An exposed phenylalanine sat on a loop between a strand and a short helix, a greasy landmark on our target, a ubiquitin-like domain-containing protein from Lymnaeoidea. Facing it was a nanobody of 122 residues, numbered here sequentially rather than by an antibody scheme.

The target sequence: MSSSTSTYFDDDEGPREISGFVSLELILQHGHHGTASVFRVEFPLFSSIKLLKKDMEPRIKVKPEFQEWFYKGILLKDDDTMLSLKVNVDDKIVVKERT

The starting nanobody: QVQLVESGGGLVQAGGSLRLSCAASGSFSSYLYFGWYRQAPGKQRELVAVIFSTGSTGYADSVEGRSTISSDNAKNTVYLQLSSLKPEDTAVYYCNAMNGYTDGGGKFYRYWGQGTQVTVSS

Predicted starting complex, target first:
Amino acid sequence: MSSSTSTYFDDDEGPREISGFVSLELILQHGHHGTASVFRVEFPLFSSIKLLKKDMEPRIKVKPEFQEWFYKGILLKDDDTMLSLKVNVDDKIVVKERT
Amino acid sequence: QVQLVESGGGLVQAGGSLRLSCAASGSFSSYLYFGWYRQAPGKQRELVAVIFSTGSTGYADSVEGRSTISSDNAKNTVYLQLSSLKPEDTAVYYCNAMNGYTDGGGKFYRYWGQGTQVTVSS
Repeated sequence: MSSSTSTYFDDDEGPREISGFVSLELILQHGHHGTASVFRVEFPLFSSIKLLKKDMEPRIKVKPEFQEWFYKGILLKDDDTMLSLKVNVDDKIVVKERT
Repeated sequence: QVQLVESGGGLVQAGGSLRLSCAASGSFSSYLYFGWYRQAPGKQRELVAVIFSTGSTGYADSVEGRSTISSDNAKNTVYLQLSSLKPEDTAVYYCNAMNGYTDGGGKFYRYWGQGTQVTVSS
């Protein structure tokens, strides 16, 4: 099985009718010269980035207003969703801490 | 293991309301996301609402403004309040729990209830 997590969530066909989440990598960058922490996450397709930032706060220890989320190099807006951004399984979202 | 048992479904007239319950039992060793899904005959199961371990909530467009997901942690129960019900809301409603996050080495777990039927008559 290629990566134990990726194919379970990113599918809108057949038995995957129960999907509503996407599995992806969330990469927390520690400063512009620092190391990165990598998390595997499952996010609901229609939940806003604003909600996801709040969900991730206790895990990455950064308050939502200091979290900047990037997908394919583009800063995400609080009202974006995994669905509106068309995020695919195993894609990467980069989180940078402001300040 | 987490076991989920849904209740509160039934027959209701259009415009009416129902409150669905999902009683959870089992381990408290991980933070879980709870969600409600529904599946109408001949259709794919769709995510309706989610509640995060932080208490934050999210809703599908089809039920936004007509539903509220909430939790009672003392009873390990998640609720879905449905109002202004339409015949299109007729479906089996399923509770789901999952651990939506790993630190690189863990596994994702998903738990499903057996479902509760909601039927909305016109």

That phenylalanine was the target's F46. The nanobody's framework lay against it, CDR2 reached the helix carrying D55, and CDR3 ran along the strand from F39 to E42. Every structure and outcome here came from a model, and experiments might tell a different story.

## Variant 1: G58→D

We began in CDR2, where G58 only grazed the target's F46 and L51. With G58→D, predicted association was favored over the starting nanobody, and this became the parent sequence, the best so far. The aspartate rested against the target's F46, S47 and L51 and hydrogen-bonded to S47, probably filling space that glycine had left empty.

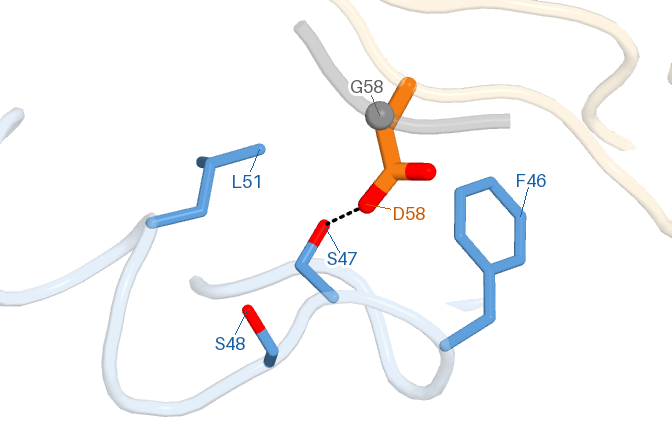
G58→D beside the target's F46, S47, S48 and L51, with the old side chain gray, the new one orange and target residues blue. These views use one predicted model apiece and draw its polar contacts as dashes; the text counts only contacts that most of the models share.

## Variant 2: G105→S

G105, in CDR3, had no lasting contact with the target. The binder bearing G105→S was predicted to stick worse than the parent sequence. Serine made no lasting contact either, so the interface offered no explanation; perhaps the loop needed glycine's flexibility.

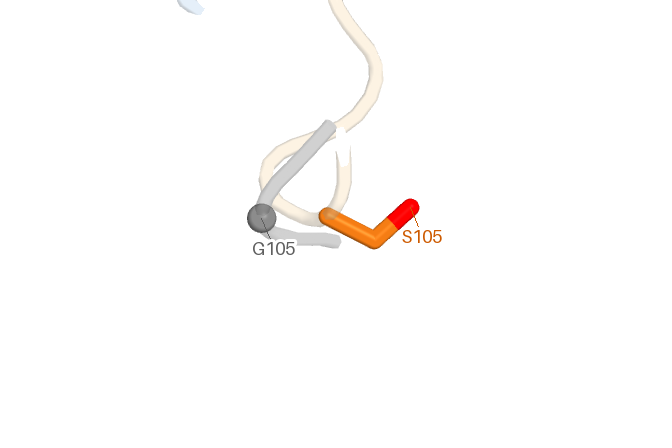
G105→S, with no target residue near enough to draw.

## Variant 3: T102→S

T102, also in CDR3, shared a backbone hydrogen bond with the target's R40. T102→S was expected to weaken binding. The bond survived, and the binder's R110 even gained contact with the target's I18. Threonine's branched side chain may have helped hold the backbone extended.

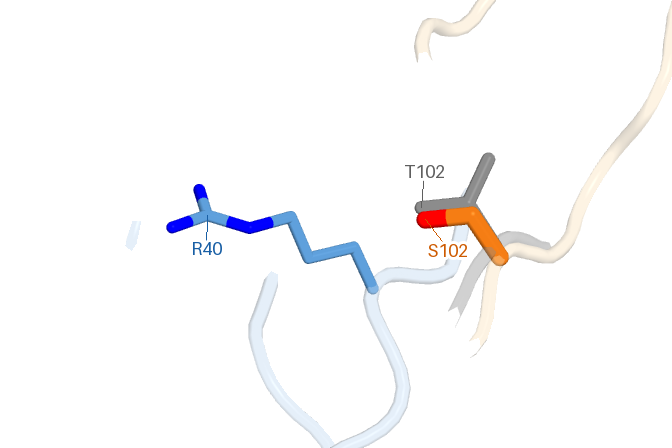
T102→S beside the target's R40.

## Variant 4: N99→V

N99 of CDR3 merely brushed the target's E42. N99→V yielded a binder predicted to grip far less firmly than the parent sequence. No reliable bound arrangement emerged. So faint a contact could hardly explain that, and asparagine may instead have shaped the loop.

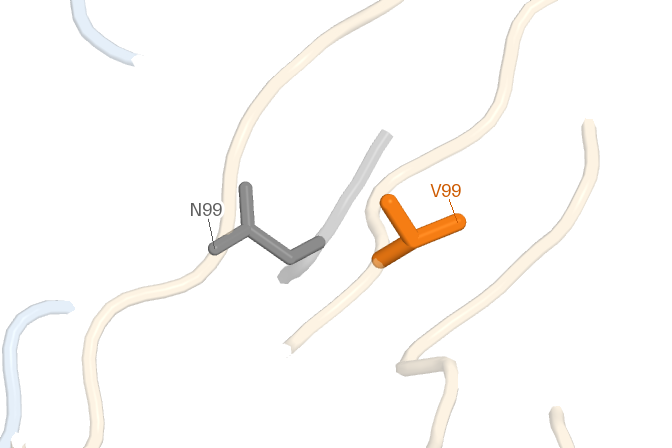
N99→V, with no target residue within drawing range.

## Variant 5: F108→H

F108 of CDR3 lay across the target's R40, V41 and E42. With F108→H, computed association was about on par with the parent sequence, which stayed in place. Histidine touched only E42, suggesting that a smaller, more polar ring could serve here.

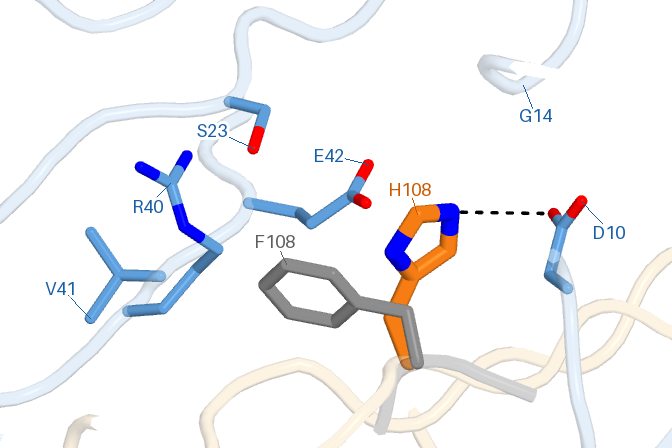
F108→H among the target's D10, G14, S23, R40, V41 and E42.

## Variant 6: Y33→H and R110→Q

Y33 in CDR1 leaned on the target's D55 and hydrogen-bonded to it, while R110 in CDR3 formed a salt bridge with the target's E42. The binder bearing Y33→H and R110→Q was predicted to stick far worse than the parent sequence. It found no convincing placement. Glutamine could not supply the bridge's charge, but the two swaps' effects were inseparable.

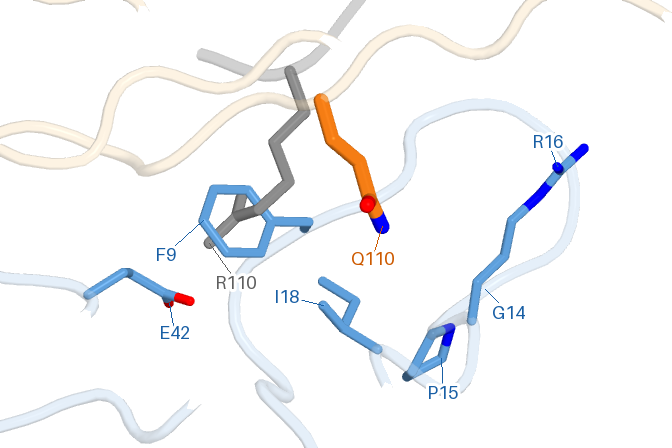
R110→Q near the target's F9, G14, P15, R16, I18 and E42.

## Variant 7: F52→Y

F52 of CDR2 nestled among the target's P44, L51, L52 and D55. F52→Y was expected to weaken binding greatly. The model could not place this variant with confidence. Presumably the largely nonpolar hollow lacked room, or a partner, for the added hydroxyl.

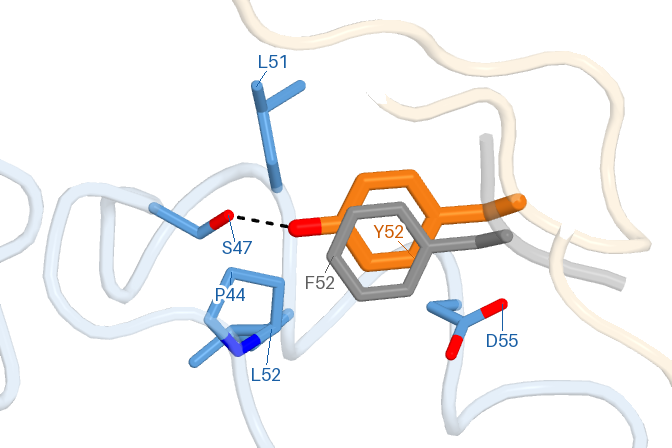
F52→Y among the target's P44, S47, L51, L52 and D55.

## Variant 8: V50→T

V50, in CDR2, lightly touched the target's F21, P44 and F46. V50→T yielded a binder with a far weaker predicted grip than the parent sequence. No dependable complex formed. Threonine has nearly valine's shape, so the likely trouble was a hydroxyl in greasy surroundings.

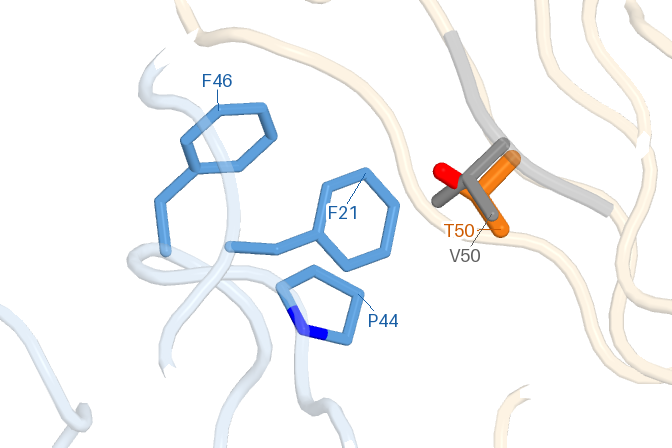
V50→T facing the target's F21, P44 and F46.

## Variant 9: T54→K

T54 of CDR2 sat against the target's D55 and P58. With T54→K, predicted association was strongly disfavored relative to the parent sequence. The binding mode became uncertain. Although lysine might have paired with D55, it may have been too long, or repelled by the target's K54 and R59.

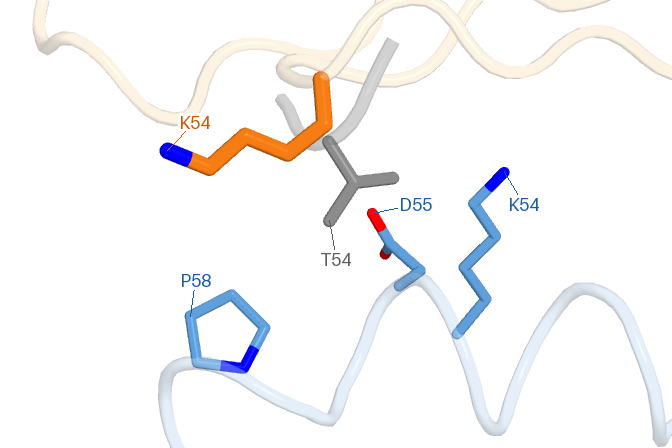
T54→K beside the target's K54, D55 and P58.

## Variant 10: D103→M and R110→F

In CDR3, D103 rested on the target's F39, and R110 bridged to the target's E42. The binder bearing D103→M and R110→F was predicted to stick far worse than the parent sequence. It had no trustworthy bound structure. Losing the salt bridge was a plausible cause, though the methionine could also have contributed.

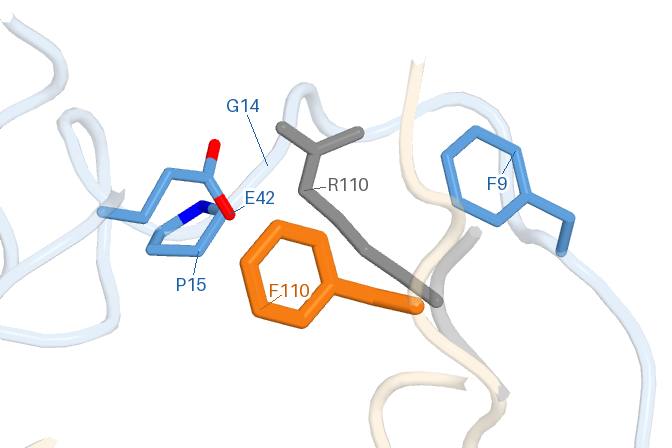
R110→F, with the variant overlaid on the earlier design's pose, near the target's F9, G14, P15 and E42.

## Variant 11: R110→T

Next, R110, the partner of the target's E42, was changed alone. R110→T was expected to weaken binding sharply. Again the model settled on no clear placement. Removing arginine was thus enough by itself, and all three replacements fitted a need for a long, positive side chain.

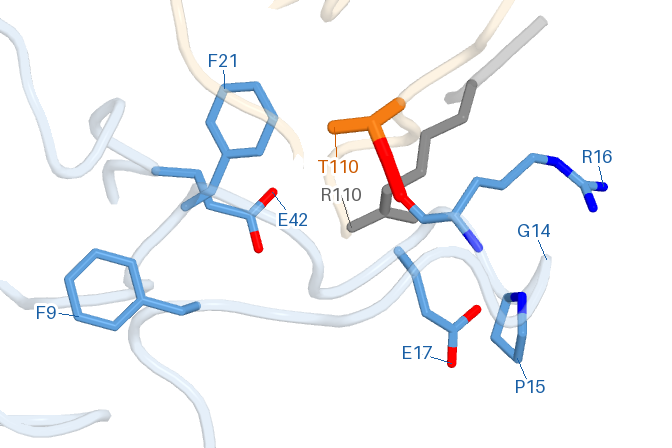
R110→T near the target's F9, G14, P15, R16, E17, F21 and E42.

## Variant 12: S56→L

S56 of CDR2 touched the target's L51. S56→L yielded a binder predicted to grip far more firmly, and it became the parent sequence. Leucine spread over the target's L51, K54 and D55, probably covering the helix's nonpolar surface better than serine could. The binder's T54 also gained a hydrogen bond to D55, and its Y31 reached the target's R59.

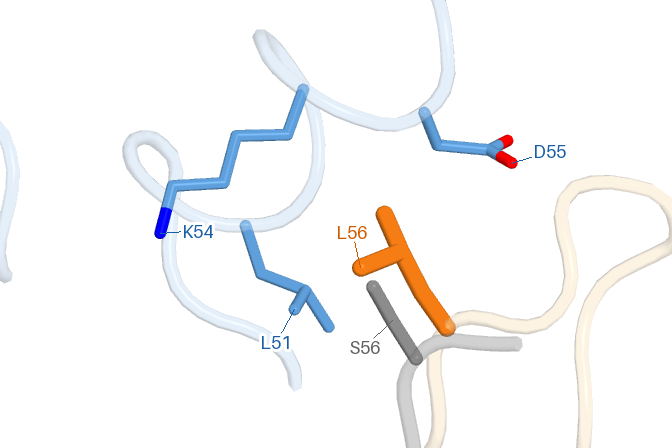
S56→L against the target's L51, K54 and D55.

## Variant 13: L56→R

That new leucine, lying on the target's L51, K54 and D55, was swapped in turn. With L56→R, predicted association was strongly disfavored relative to the parent sequence. Arginine kept only K54, and the nanobody shifted: its Y101 met the target's M56, and its Y31 left the target's R59. A positive charge beside lysine probably made a poor substitute for nonpolar packing.

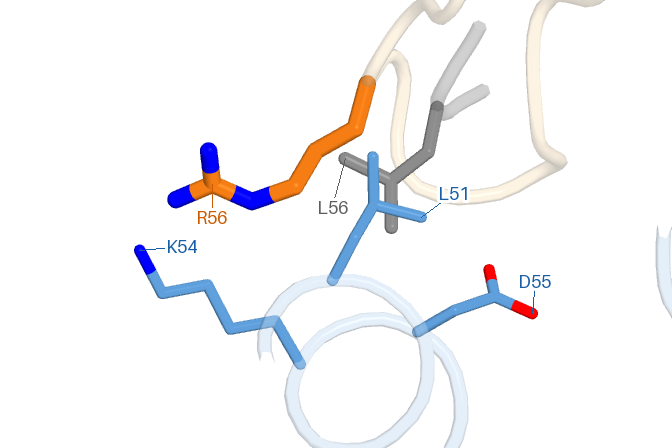
L56→R beside the target's L51, K54 and D55.

## Variant 14: D58→N

The binder's D58 touched the target's F46, S47 and L51, with a hydrogen bond to S47. The variant bearing D58→N was predicted to stick far worse than the parent sequence. Asparagine kept those same contacts, though the binder's Y111 lost the target's T7. The local contacts did not explain the drop; the negative charge itself may have mattered.

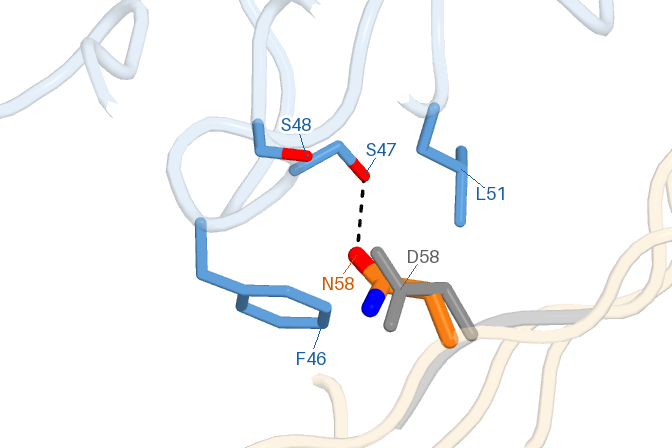
D58→N beside the target's F46, S47, S48 and L51.

## Variant 15: Y59→A

Y59 of CDR2 just skimmed the target's F46. Y59→A was expected to leave binding about as it was, and the parent sequence was kept. Alanine skimmed F46 too, while the binder's Y31 lost the target's R59. Apparently neither the ring nor that distant contact contributed much.

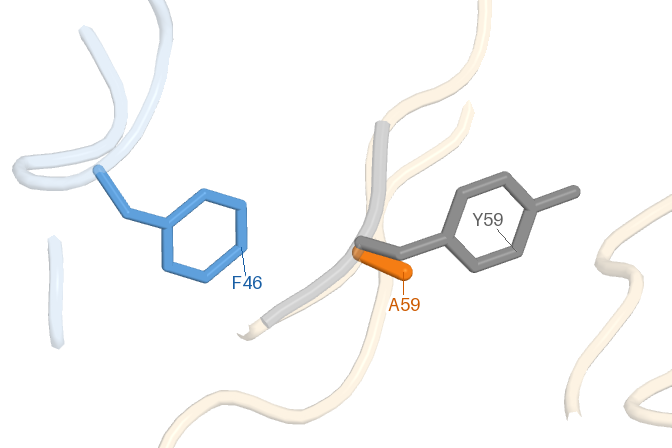
Y59→A next to the target's F46.

## Variant 16: Y33→I and M98→L

Y33 of CDR1 touched and hydrogen-bonded to the target's D55, and M98 of CDR3 lay on the target's F21 and E42. Y33→I with M98→L yielded a binder predicted to grip more firmly than the parent sequence, and both swaps were kept. Isoleucine gave up D55 for F21, while leucine retained methionine's partners. The binder's V50 settled onto the target's P44, and its Y111 left the target's T7. Snugger nonpolar packing around F21 was a likely reason, but neither swap could be credited alone.

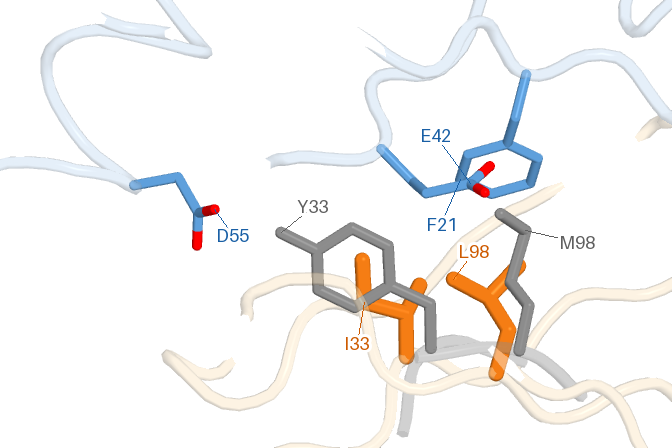
Y33→I and M98→L with the target's F21, E42 and D55.

## What the target wanted

The best design overall carried Y33→I, S56→L, G58→D and M98→L. It had a confidently modelled interface and was predicted to bind far better than the starting nanobody.

The final sequence: QVQLVESGGGLVQAGGSLRLSCAASGSFSSYLIFGWYRQAPGKQRELVAVIFSTGLTDYADSVEGRSTISSDNAKNTVYLQLSSLKPEDTAVYYCNALNGYTDGGGKFYRYWGQGTQVTVSS

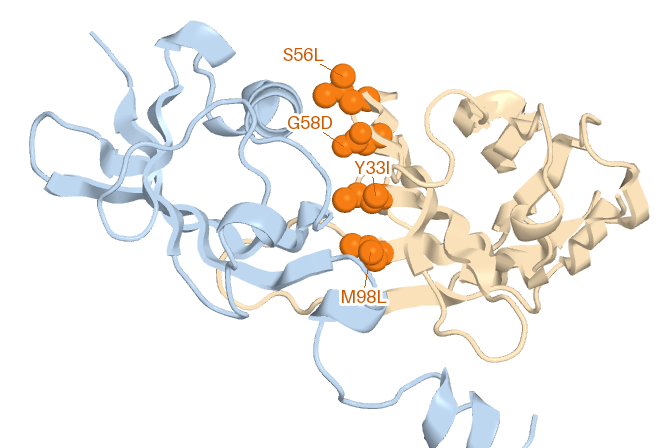
The whole final complex, with the target pale blue, the binder pale orange and side chains changed from the start as orange spheres.

The predictions favored a nonpolar center, with the binder's I33, L47, V50, F52 and L98 covering the target's F21, P44, F46 and neighboring leucines. Along the target's helix, they favored leucine at binder position 56 and a compact threonine at 54. At the edges they preferred charge: the binder's D58 beside the target's S47, and its R110 against the target's E42. In CDR3, G100 and T102 paired through their backbones with the target's E42 and R40, and N99 and G105 were best kept despite scant contact.

Binder positions 59 and 108 tolerated the swaps tried. What the predictions advised against was adding a hydroxyl at 50 or 52, putting a long positive side chain at 54 or 56, trimming the threonine at 102, or removing the charge at 58 or 110.